# Fitting a nanobody to a DUF4258 domain protein

The site on this DUF4258 domain-containing protein from Thermoproteaceae poses a problem of mixed chemistry. Its helices and N-terminal strand present aliphatic side chains interspersed with glutamate, arginine and lysine. A binder has to cover the hydrophobic surface while leaving those charges access to water or a polar partner.

Target sequence: MCELTFHAEQRLRLRIYELKSSGVCIDDFEQEIIKAIEHACNGEYVNARNNQRILCMPINKCSNVMVIIIYTPIKYNGKKIKIITVIPTTKDKTIKRYCNYYKS

Starting nanobody (VHH): DVQLVESGGGLVQPGGSLRLSCAASGDISRFLILGWYRQAPGKQRELVATILGRRLILYADSVKGRFTISRDNAKNTVYLQMNSLRPEDTAVYYCNARGNDSDGNWRPYWGQGTLVTVSS

In silico complex, binder last:
Amino acid sequence: MCELTFHAEQRLRLRIYELKSSGVCIDDFEQEIIKAIEHACNGEYVNARNNQRILCMPINKCSNVMVIIIYTPIKYNGKKIKIITVIPTTKDKTIKRYCNYYKS
Amino acid sequence: DVQLVESGGGLVQPGGSLRLSCAASGDISRFLILGWYRQAPGKQRELVATILGRRLILYADSVKGRFTISRDNAKNTVYLQMNSLRPEDTAVYYCNARGNDSDGNWRPYWGQGTLVTVSS
Repeated sequence: MCELTFHAEQRLRLRIYELKSSGVCIDDFEQEIIKAIEHACNGEYVNARNNQRILCMPINKCSNVMVIIIYTPIKYNGKKIKIITVIPTTKDKTIKRYCNYYKS
Repeated sequence: DVQLVESGGGLVQPGGSLRLSCAASGDISRFLILGWYRQAPGKQRELVATILGRRLILYADSVKGRFTISRDNAKNTVYLQMNSLRPEDTAVYYCNARGNDSDGNWRPYWGQGTLVTVSS
């Protein structure tokens, strides 16, 4: 079972608004966010911290946007994922903070 | 497993309105993603509108302001209200639900589609 917290829903709505207002290229943006959420709901991640997993997926058609998803896998029956936040972003500091392509 | 059946398609003049319905055979409140996709001849299936989680609604830019997605959990039905229709809205419209099946596997569920034709 895969869930989005109420907090994650509110933050995602605001971040979509911010990106669209800033004039960032957003071709197929909504569809790419849905795809990223599906990968997280299948348990994919590139980093793990504490009891959280972090998935980072670039939007192929808008080269500067990374979708970052932070979720907790809940071990009861091994079947529950709770998405804590979804962060579509162009900010390099945020991307580097969450999307470590090299272990260090 | 859940089955989805679309209805409400038809022929309409430009500027007209249609309301699509997607009746589910089971409880739709358990799906993380509910949505409508469309496919015009010779084109890829594309997202039209989605309800993500409880209340987050996303629209394709081409339909924003003209289309409204909604749901009625008591009736296990998802709706698409389509206003100010244009010839380029002509497509087969598919209802979609995404979530875990009875075995716990994440999967999409698709309806069979309903045809919308917008022509003068």

All structures and binding effects here are computed, not measured, and may be mistaken. Residues are numbered sequentially along each chain, without an antibody numbering scheme. Each candidate carries substitutions in the binder and is compared with the reference, the best design so far, from which it is made.

## p.Leu56His/p.Trp106Met

Leu56 in CDR2 rests against target Leu12 and Arg13, while Trp106 in CDR3 covers target Cys2, Glu38, Cys41 and Asn42. Replacing them with histidine and methionine appears to impair predicted binding severely. The candidate cannot be placed reliably on the target. A more polar residue at 56 or the missing ring at 106 could be responsible.

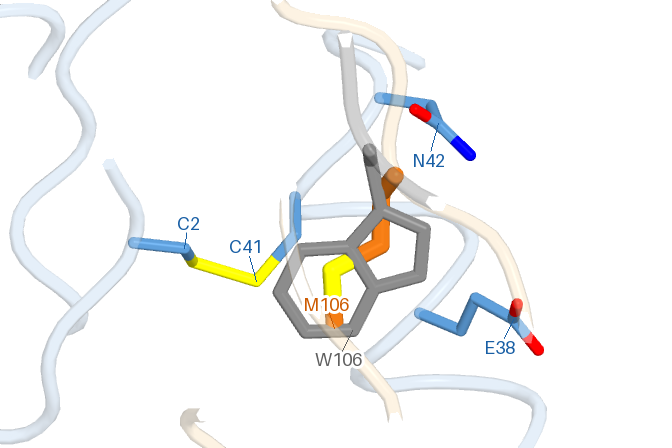
Close-up of p.Trp106Met with target Cys2, Glu38, Cys41 and Asn42, showing the old side chain in gray, the new in orange and target residues in blue. Each close-up shows one of several predicted models, with close polar atoms joined by dashes; some don't hold up in repeat predictions, and the text doesn't count them.

## p.Asn100Ile/p.Asp103Val

In CDR3, Asn100 touches target Met1 and hydrogen-bonds to the backbone of Met1 and Cys2; Asp103 grazes target Lys79. With isoleucine and valine here, the binder likely ranks below the reference in predicted binding. Ile100 still touches Met1 but loses the hydrogen bonds, and Val103 has no lasting partner. Losing the amide is a plausible cause, though the acid goes with it.

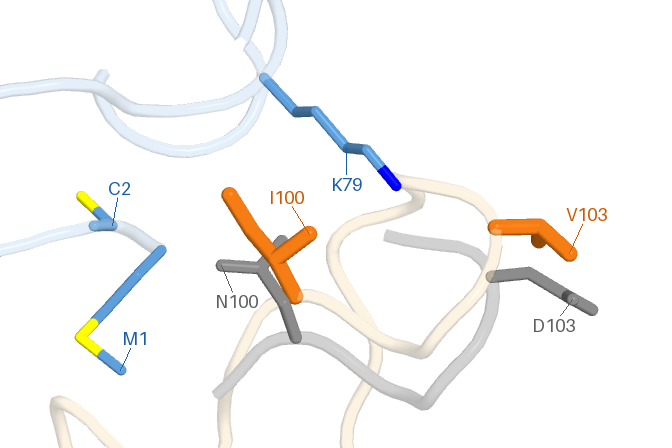
p.Asn100Ile/p.Asp103Val with target Met1, Cys2 and Lys79.

## p.Leu56Asp

Leu56, next to target Leu12 and Arg13, becomes aspartate. With this substitution in place, the binder is predicted to underperform the reference by a wide margin. No dependable binding mode emerges. Although an arginine is nearby, the position probably needs hydrocarbon to cover Leu12, and a carboxylate may also be repelled by target Glu9.

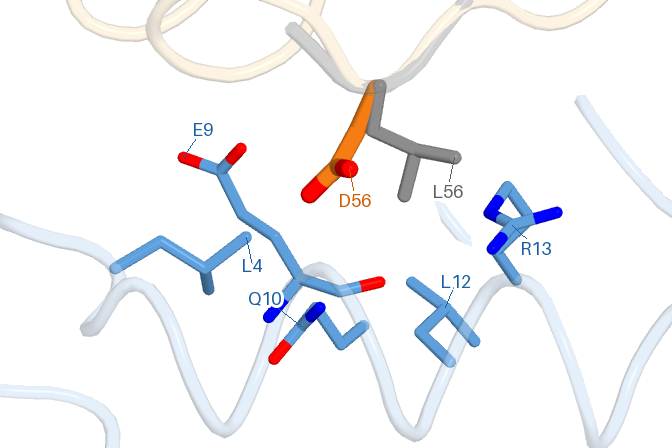
p.Leu56Asp laid onto the earlier design's pose, with target Glu9, Leu12 and Arg13.

## p.Arg54Lys

Arg54 in CDR2 hydrogen-bonds to target Glu9 through its own backbone. The lysine variant is predicted to bind more tightly than the reference, and takes its place. Lys54 keeps both that bond and the positive charge. The slimmer side chain may suit the loop, but the contacts do not explain the gain.

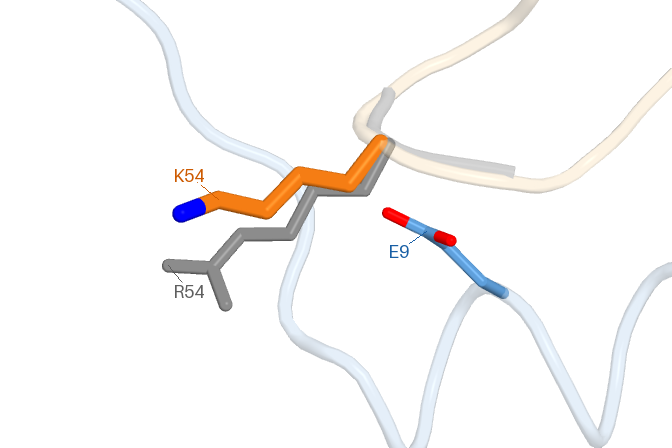
p.Arg54Lys with target Glu9.

## p.Lys54His/p.Asn100Ile

Lys54, bonded to target Glu9, becomes histidine, and Asn100, bonded to the target's N-terminal backbone, becomes isoleucine. In the prediction, the pair seems to hurt binding badly. The complex has no well-defined arrangement. Ile100 accompanied a smaller loss earlier, so the mostly neutral His54 may add to the damage, but neither substitution is isolated.

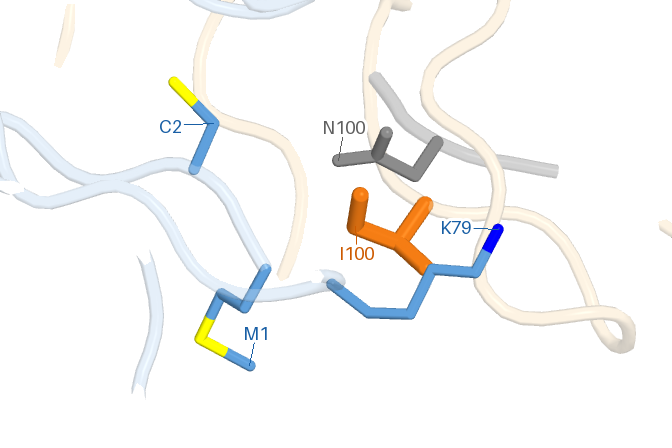
p.Asn100Ile with target Met1, Cys2 and Lys79.

## p.Gly53Lys/p.Asn100Arg

Gly53 in CDR2 lies just within reach of target Leu4 and Glu9, and Asn100 holds target Met1 and Cys2. The lysine and arginine variant is judged much worse than the reference in computed binding. Its position on the target is uncertain. Lysine may crowd a tight turn, or arginine may be too long to reproduce the amide's bonds.

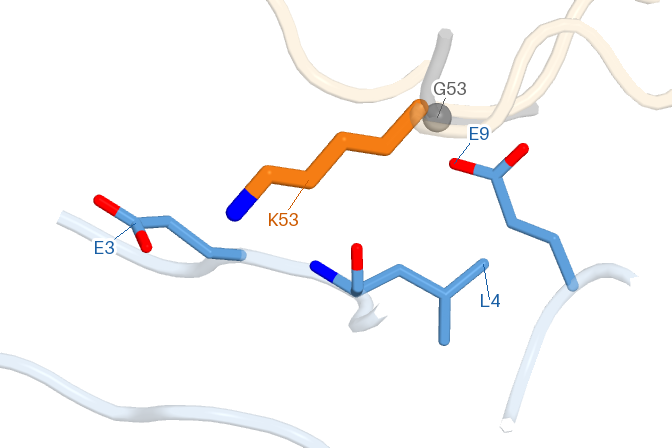
p.Gly53Lys laid onto the earlier design's pose, with target Glu3, Leu4 and Glu9.

## p.Asn100Gly

Here Asn100 alone changes, giving up the side chain that meets target Met1 and Cys2. Glycine appears to impair predicted binding greatly. Gly100 makes no persistent contact with the target. The asparagine probably fastens CDR3 to the N-terminal strand, and glycine may also loosen the loop. The milder loss with Ile100, which still touches Met1, fits this reading.

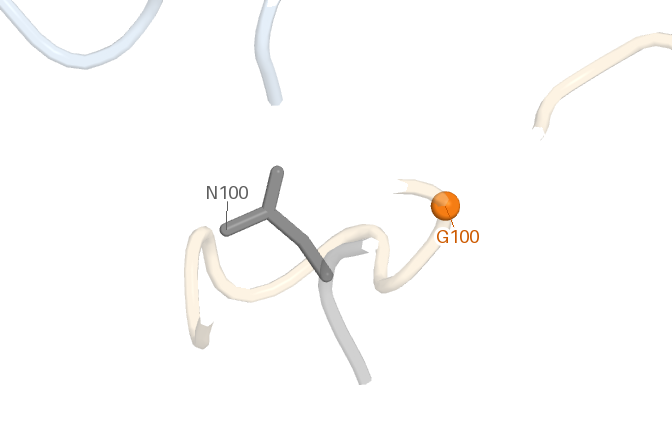
p.Asn100Gly, with the old binder laid onto the new pose and no target residue close enough to draw.

## p.Leu32Trp

Leu32 in CDR1 lies along target Cys2, Glu3 and Leu4. With tryptophan, the binder likely ranks far below the reference in predicted binding. No reliable complex is obtained. Since both side chains are hydrophobic, shape is the likelier problem: the indole may not fit beside the strand.

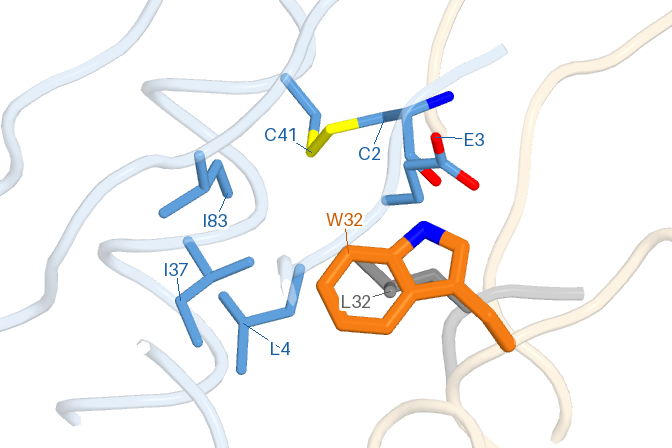
p.Leu32Trp with target Cys2, Glu3, Leu4, Ile37 and Cys41.

## p.Thr50Trp

Thr50 in CDR2 touches target Ile34. With tryptophan in place, the binder is predicted to underperform the reference. Trp50 reaches target Glu30 as well as Ile34, and binder Ile33 picks up target Glu38. However, framework Leu47 loses its contact with target Glu30 and its backbone hydrogen bond to Gln31. The ring seems to gain surface by pushing a neighbor off the helix.

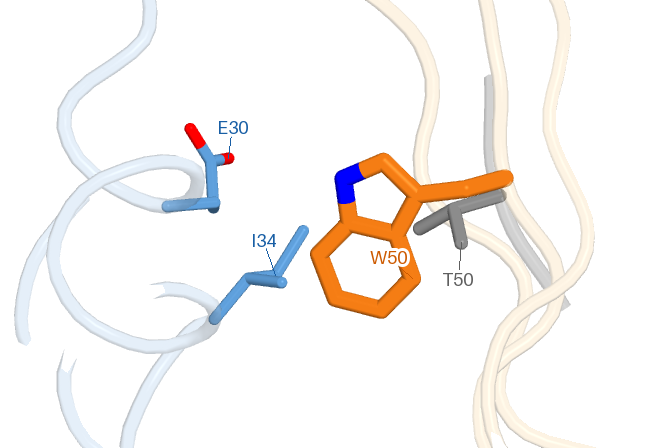
p.Thr50Trp with target Glu30 and Ile34.

## p.Ile33Leu/p.Leu52Val

Ile33 in CDR1 meets target Ile34, and Leu52 in CDR2 meets target Leu4 and Ile37. The leucine and valine variant is expected to bind much less tightly than the reference. It settles into no clear orientation. Both substitutions preserve hydrophobicity, which suggests that this patch is sensitive to branching or reach at one or both positions.

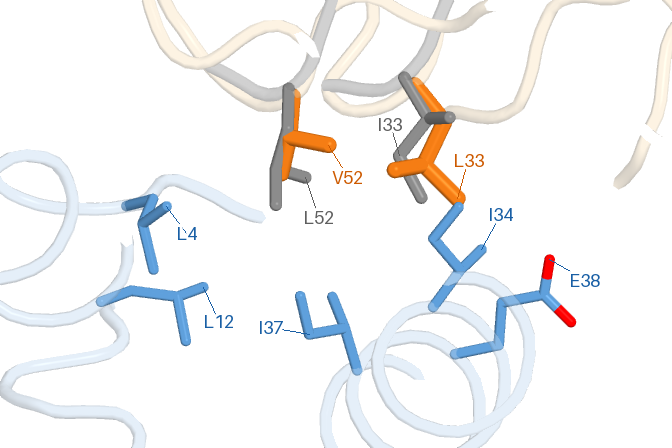
p.Ile33Leu/p.Leu52Val with target Leu4, Ile34 and Ile37.

## p.Lys54Tyr/p.Leu56Asn

Lys54 bonds to target Glu9, while Leu56 sits against target Glu9, Leu12 and Arg13. Introducing tyrosine and asparagine seems to hurt modelled binding heavily. The docking is too uncertain to give contacts. Asn56 repeats the pattern of polar replacements for this leucine, although Tyr54 also removes a positive charge near Glu9.

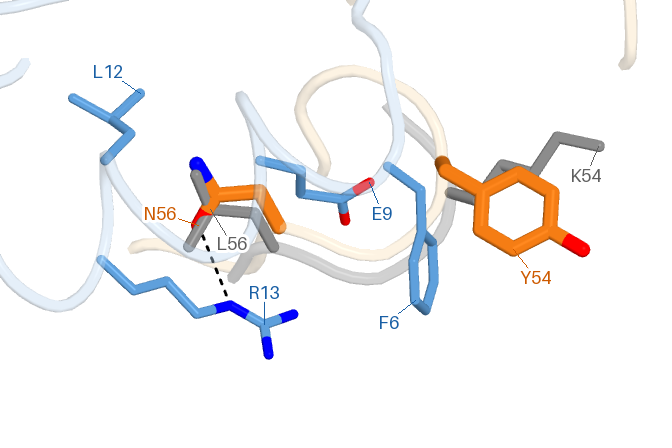
p.Lys54Tyr/p.Leu56Asn with target Phe6, Glu9, Leu12 and Arg13.

## p.Asn105Arg/p.Trp106Tyr

Asn105 in CDR3 has no regular target partner. Trp106 covers target Cys2, Glu38, Cys41 and Asn42, and hydrogen-bonds to Glu38. The arginine and tyrosine variant is judged better in computed binding and becomes the reference.

Arg105 only brushes target Asn42. Tyr106 stays against Cys2, Glu38 and Cys41, lacks the bond to Glu38, and bonds through its backbone to Asn42. Elsewhere, binder Arg55 gains a backbone hydrogen bond to target Arg13, and binder Arg98 shifts its close contact from target Glu38 to Ile34 while keeping the Glu38 salt bridge. Binder Leu47 and Asp61 both leave target Glu30, the latter relieving a like-charge approach. The binder may be seating itself better overall, though this candidate cannot divide the credit.

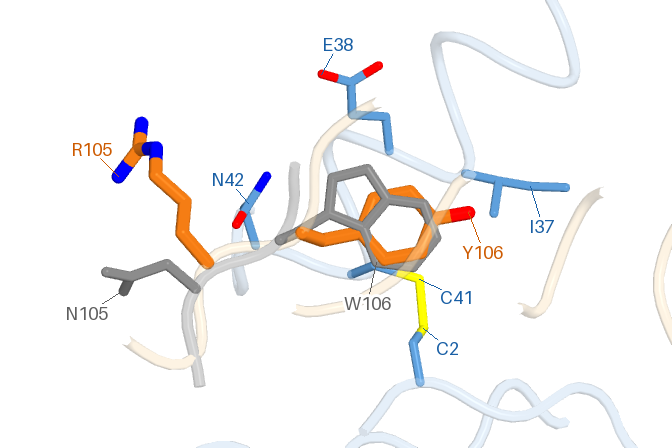
p.Asn105Arg/p.Trp106Tyr with target Cys2, Glu38, Cys41 and Asn42.

## p.Arg98Trp

Arg98 in CDR3 lies against target Ile34 and forms a salt bridge with Glu38. Tryptophan appears to impair predicted binding sharply. No trustworthy placement results. Arginine offers a flexible hydrocarbon stem for the isoleucine and a charge for the glutamate, a combination that a rigid, neutral ring presumably cannot replace.

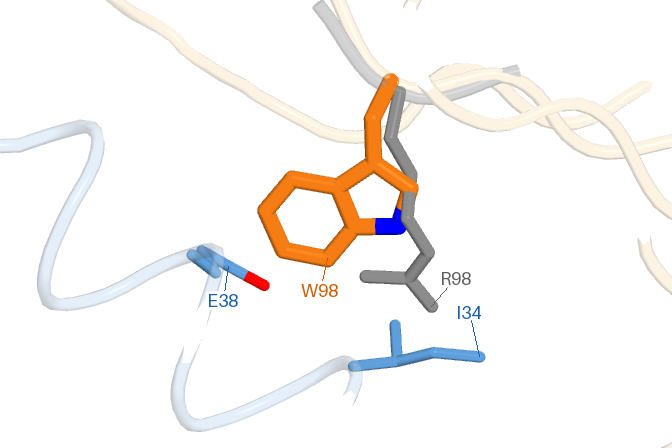
p.Arg98Trp laid onto the earlier design's pose, with target Ile34 and Glu38.

## p.Leu32Tyr/p.Leu56Lys

Leu32 contacts target Cys2, Glu3 and Leu4, and Leu56 contacts target Leu12 and Arg13. With tyrosine and lysine, the binder likely ranks far below the reference in predicted binding. The interface is left unresolved. Either could be responsible: Tyr32 brings another bulky ring to the strand, and Lys56 puts a positive charge beside Arg13.

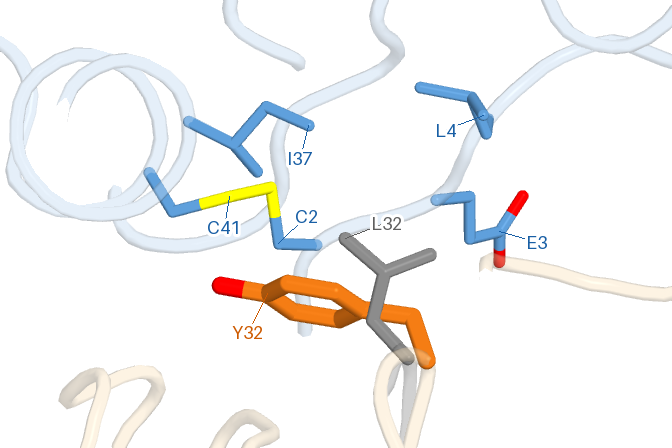
p.Leu32Tyr laid onto the earlier design's pose, with target Cys2, Glu3 and Leu4.

## p.Leu58Gly/p.Arg98Gln

Leu58 in CDR2 covers target Ile16 and Glu30, and Arg98 spans target Ile34 and Glu38. With glycine and glutamine in place, the binder is predicted to fall far short of the reference. Its docking is again ill defined. The pair removes a hydrophobic contact and a salt bridge, and either loss might be enough.

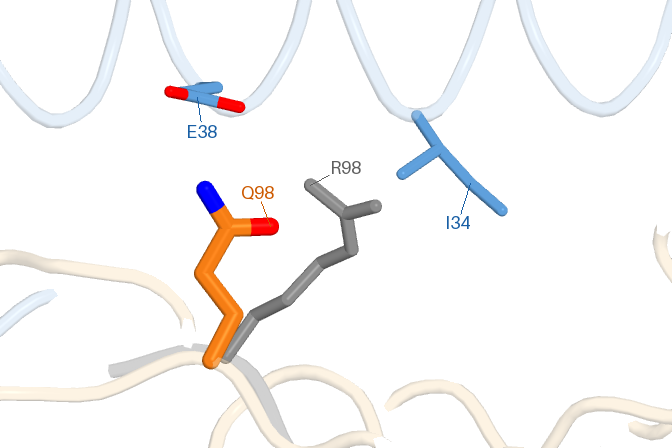
p.Arg98Gln laid onto the earlier design's pose, with target Ile34 and Glu38.

## p.Tyr106Trp

Tyr106, against target Cys2, Glu38 and Cys41 and bonded to Asn42, reverts to tryptophan while Arg105 stays. This variant is predicted to bind less tightly than the reference.

Trp106 regains the hydrogen bond to Glu38 but lacks the backbone bond to Asn42. Binder Arg55 loses its bond to target Arg13, Arg98 moves from target Ile34 back toward Glu38, and Asp61 again approaches target Glu30; Leu56 also regains target Glu9. This reversal isolates a benefit of tyrosine, whose smaller ring probably allows better seating across the interface.

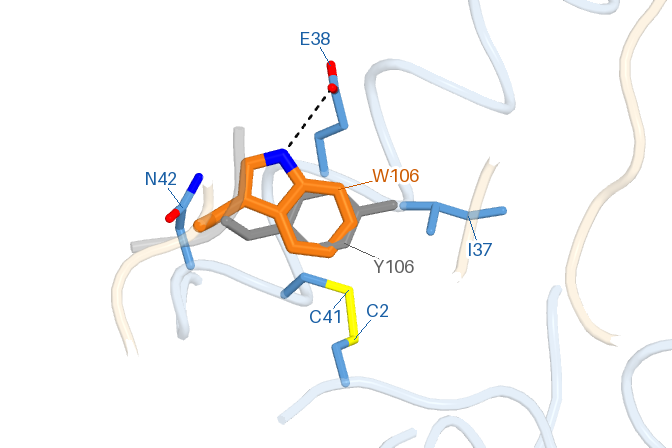
p.Tyr106Trp with target Cys2, Glu38, Cys41 and Asn42.

## p.Leu32Val/p.Arg105Val

Leu32 runs along target Cys2, Glu3 and Leu4, while Arg105 has only a marginal contact with target Asn42. Valine at both seems to hurt predicted binding greatly. Val32 no longer reaches Leu4, Val105 has no stable partner, and binder Leu52 slides from target Ile37 to Ile34. Valine may be too short at 32, although the lost charge at 105 could also matter.

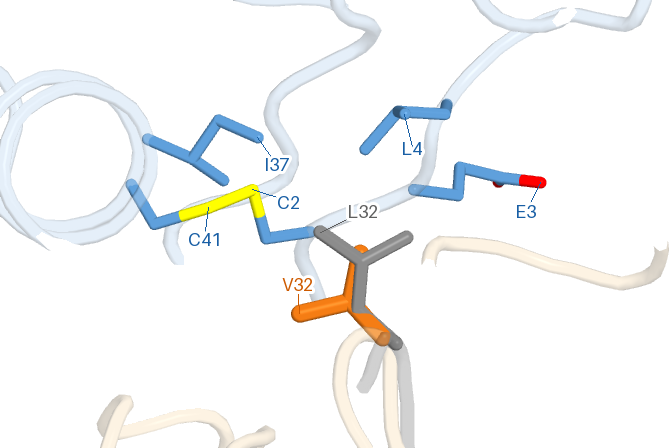
p.Leu32Val with target Cys2, Glu3, Leu4 and Ile37.

## p.Pro108His

Pro108 in CDR3 skims target Glu38. The histidine variant is judged worse than the reference in computed binding. His108 is equally peripheral, but other contacts move. Binder Leu32 loses target Cys2 and Glu3, Arg98 loses target Ile34, and Asp61 nears the like charge of target Asp27. New contacts from binder Ile33 to target Glu38 and from Arg55 to target Glu9, a salt bridge, apparently do not compensate. Proline may serve mainly to hold the loop's shape.

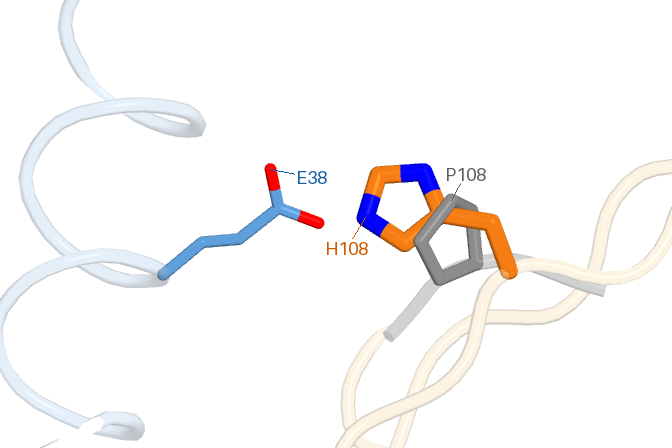
p.Pro108His with target Glu38.

## p.Gly104Gln

Gly104 in CDR3 makes no consistent target contact. Glutamine appears to impair predicted binding severely. The candidate has no convincing bound arrangement, and contacts offer no explanation. The loop may need a backbone conformation that glycine adopts more easily.

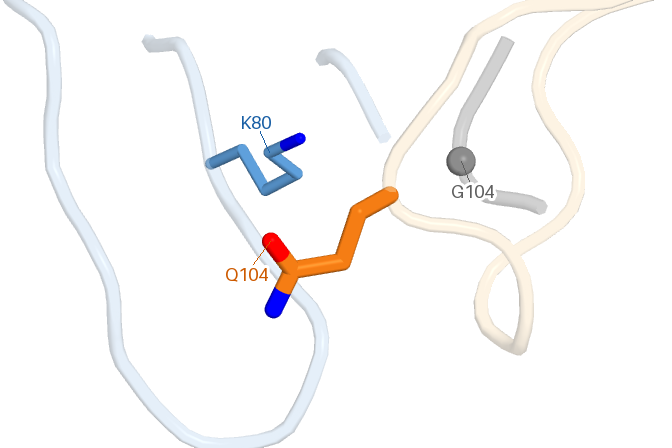
p.Gly104Gln with target Lys80.

## The resulting design

The best design is p.Arg54Lys/p.Asn105Arg/p.Trp106Tyr. Its predicted binding is far better than that of the starting nanobody, and its interface is modelled with confidence.

Final sequence: DVQLVESGGGLVQPGGSLRLSCAASGDISRFLILGWYRQAPGKQRELVATILGKRLILYADSVKGRFTISRDNAKNTVYLQMNSLRPEDTAVYYCNARGNDSDGRYRPYWGQGTLVTVSS

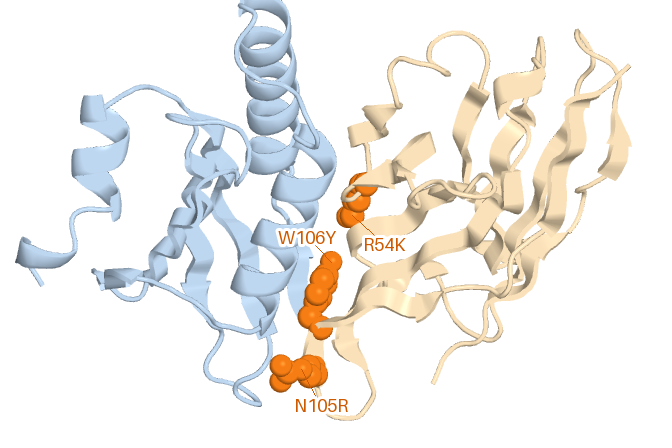
The whole final complex, with the target in pale blue, the binder in pale orange and side chains that differ from the start as orange spheres.

## What this target wants from a binder

The predictions favor closely fitted aliphatic side chains over the hydrophobic surface: binder Leu32 on target Cys2 to Leu4, Ile33 on Ile34, Leu52 on Ile37, Leu56 on Leu12 and Arg13, and Leu58 on Ile16 and Glu30. Single substitutions support this directly at 32 and 56; the evidence at 33, 52 and 58 comes only from pairs.

At the polar positions, they favor a binder amide at 100 for the target's N-terminal backbone and arginine at 98 for target Glu38. Lysine is preferred to arginine at binder position 54, whose backbone joins that of Arg55 in bonding to target Glu9. At 106, tyrosine is preferred to tryptophan against target Cys2, Glu38, Cys41 and Asn42, while the separate value of Arg105 remains unknown.

The predictions argue against bulky rings at binder positions 32, 50 and 98, and against polar or charged residues at 56. They also favor keeping Gly104 and Pro108, which contribute little direct contact but probably shape CDR3.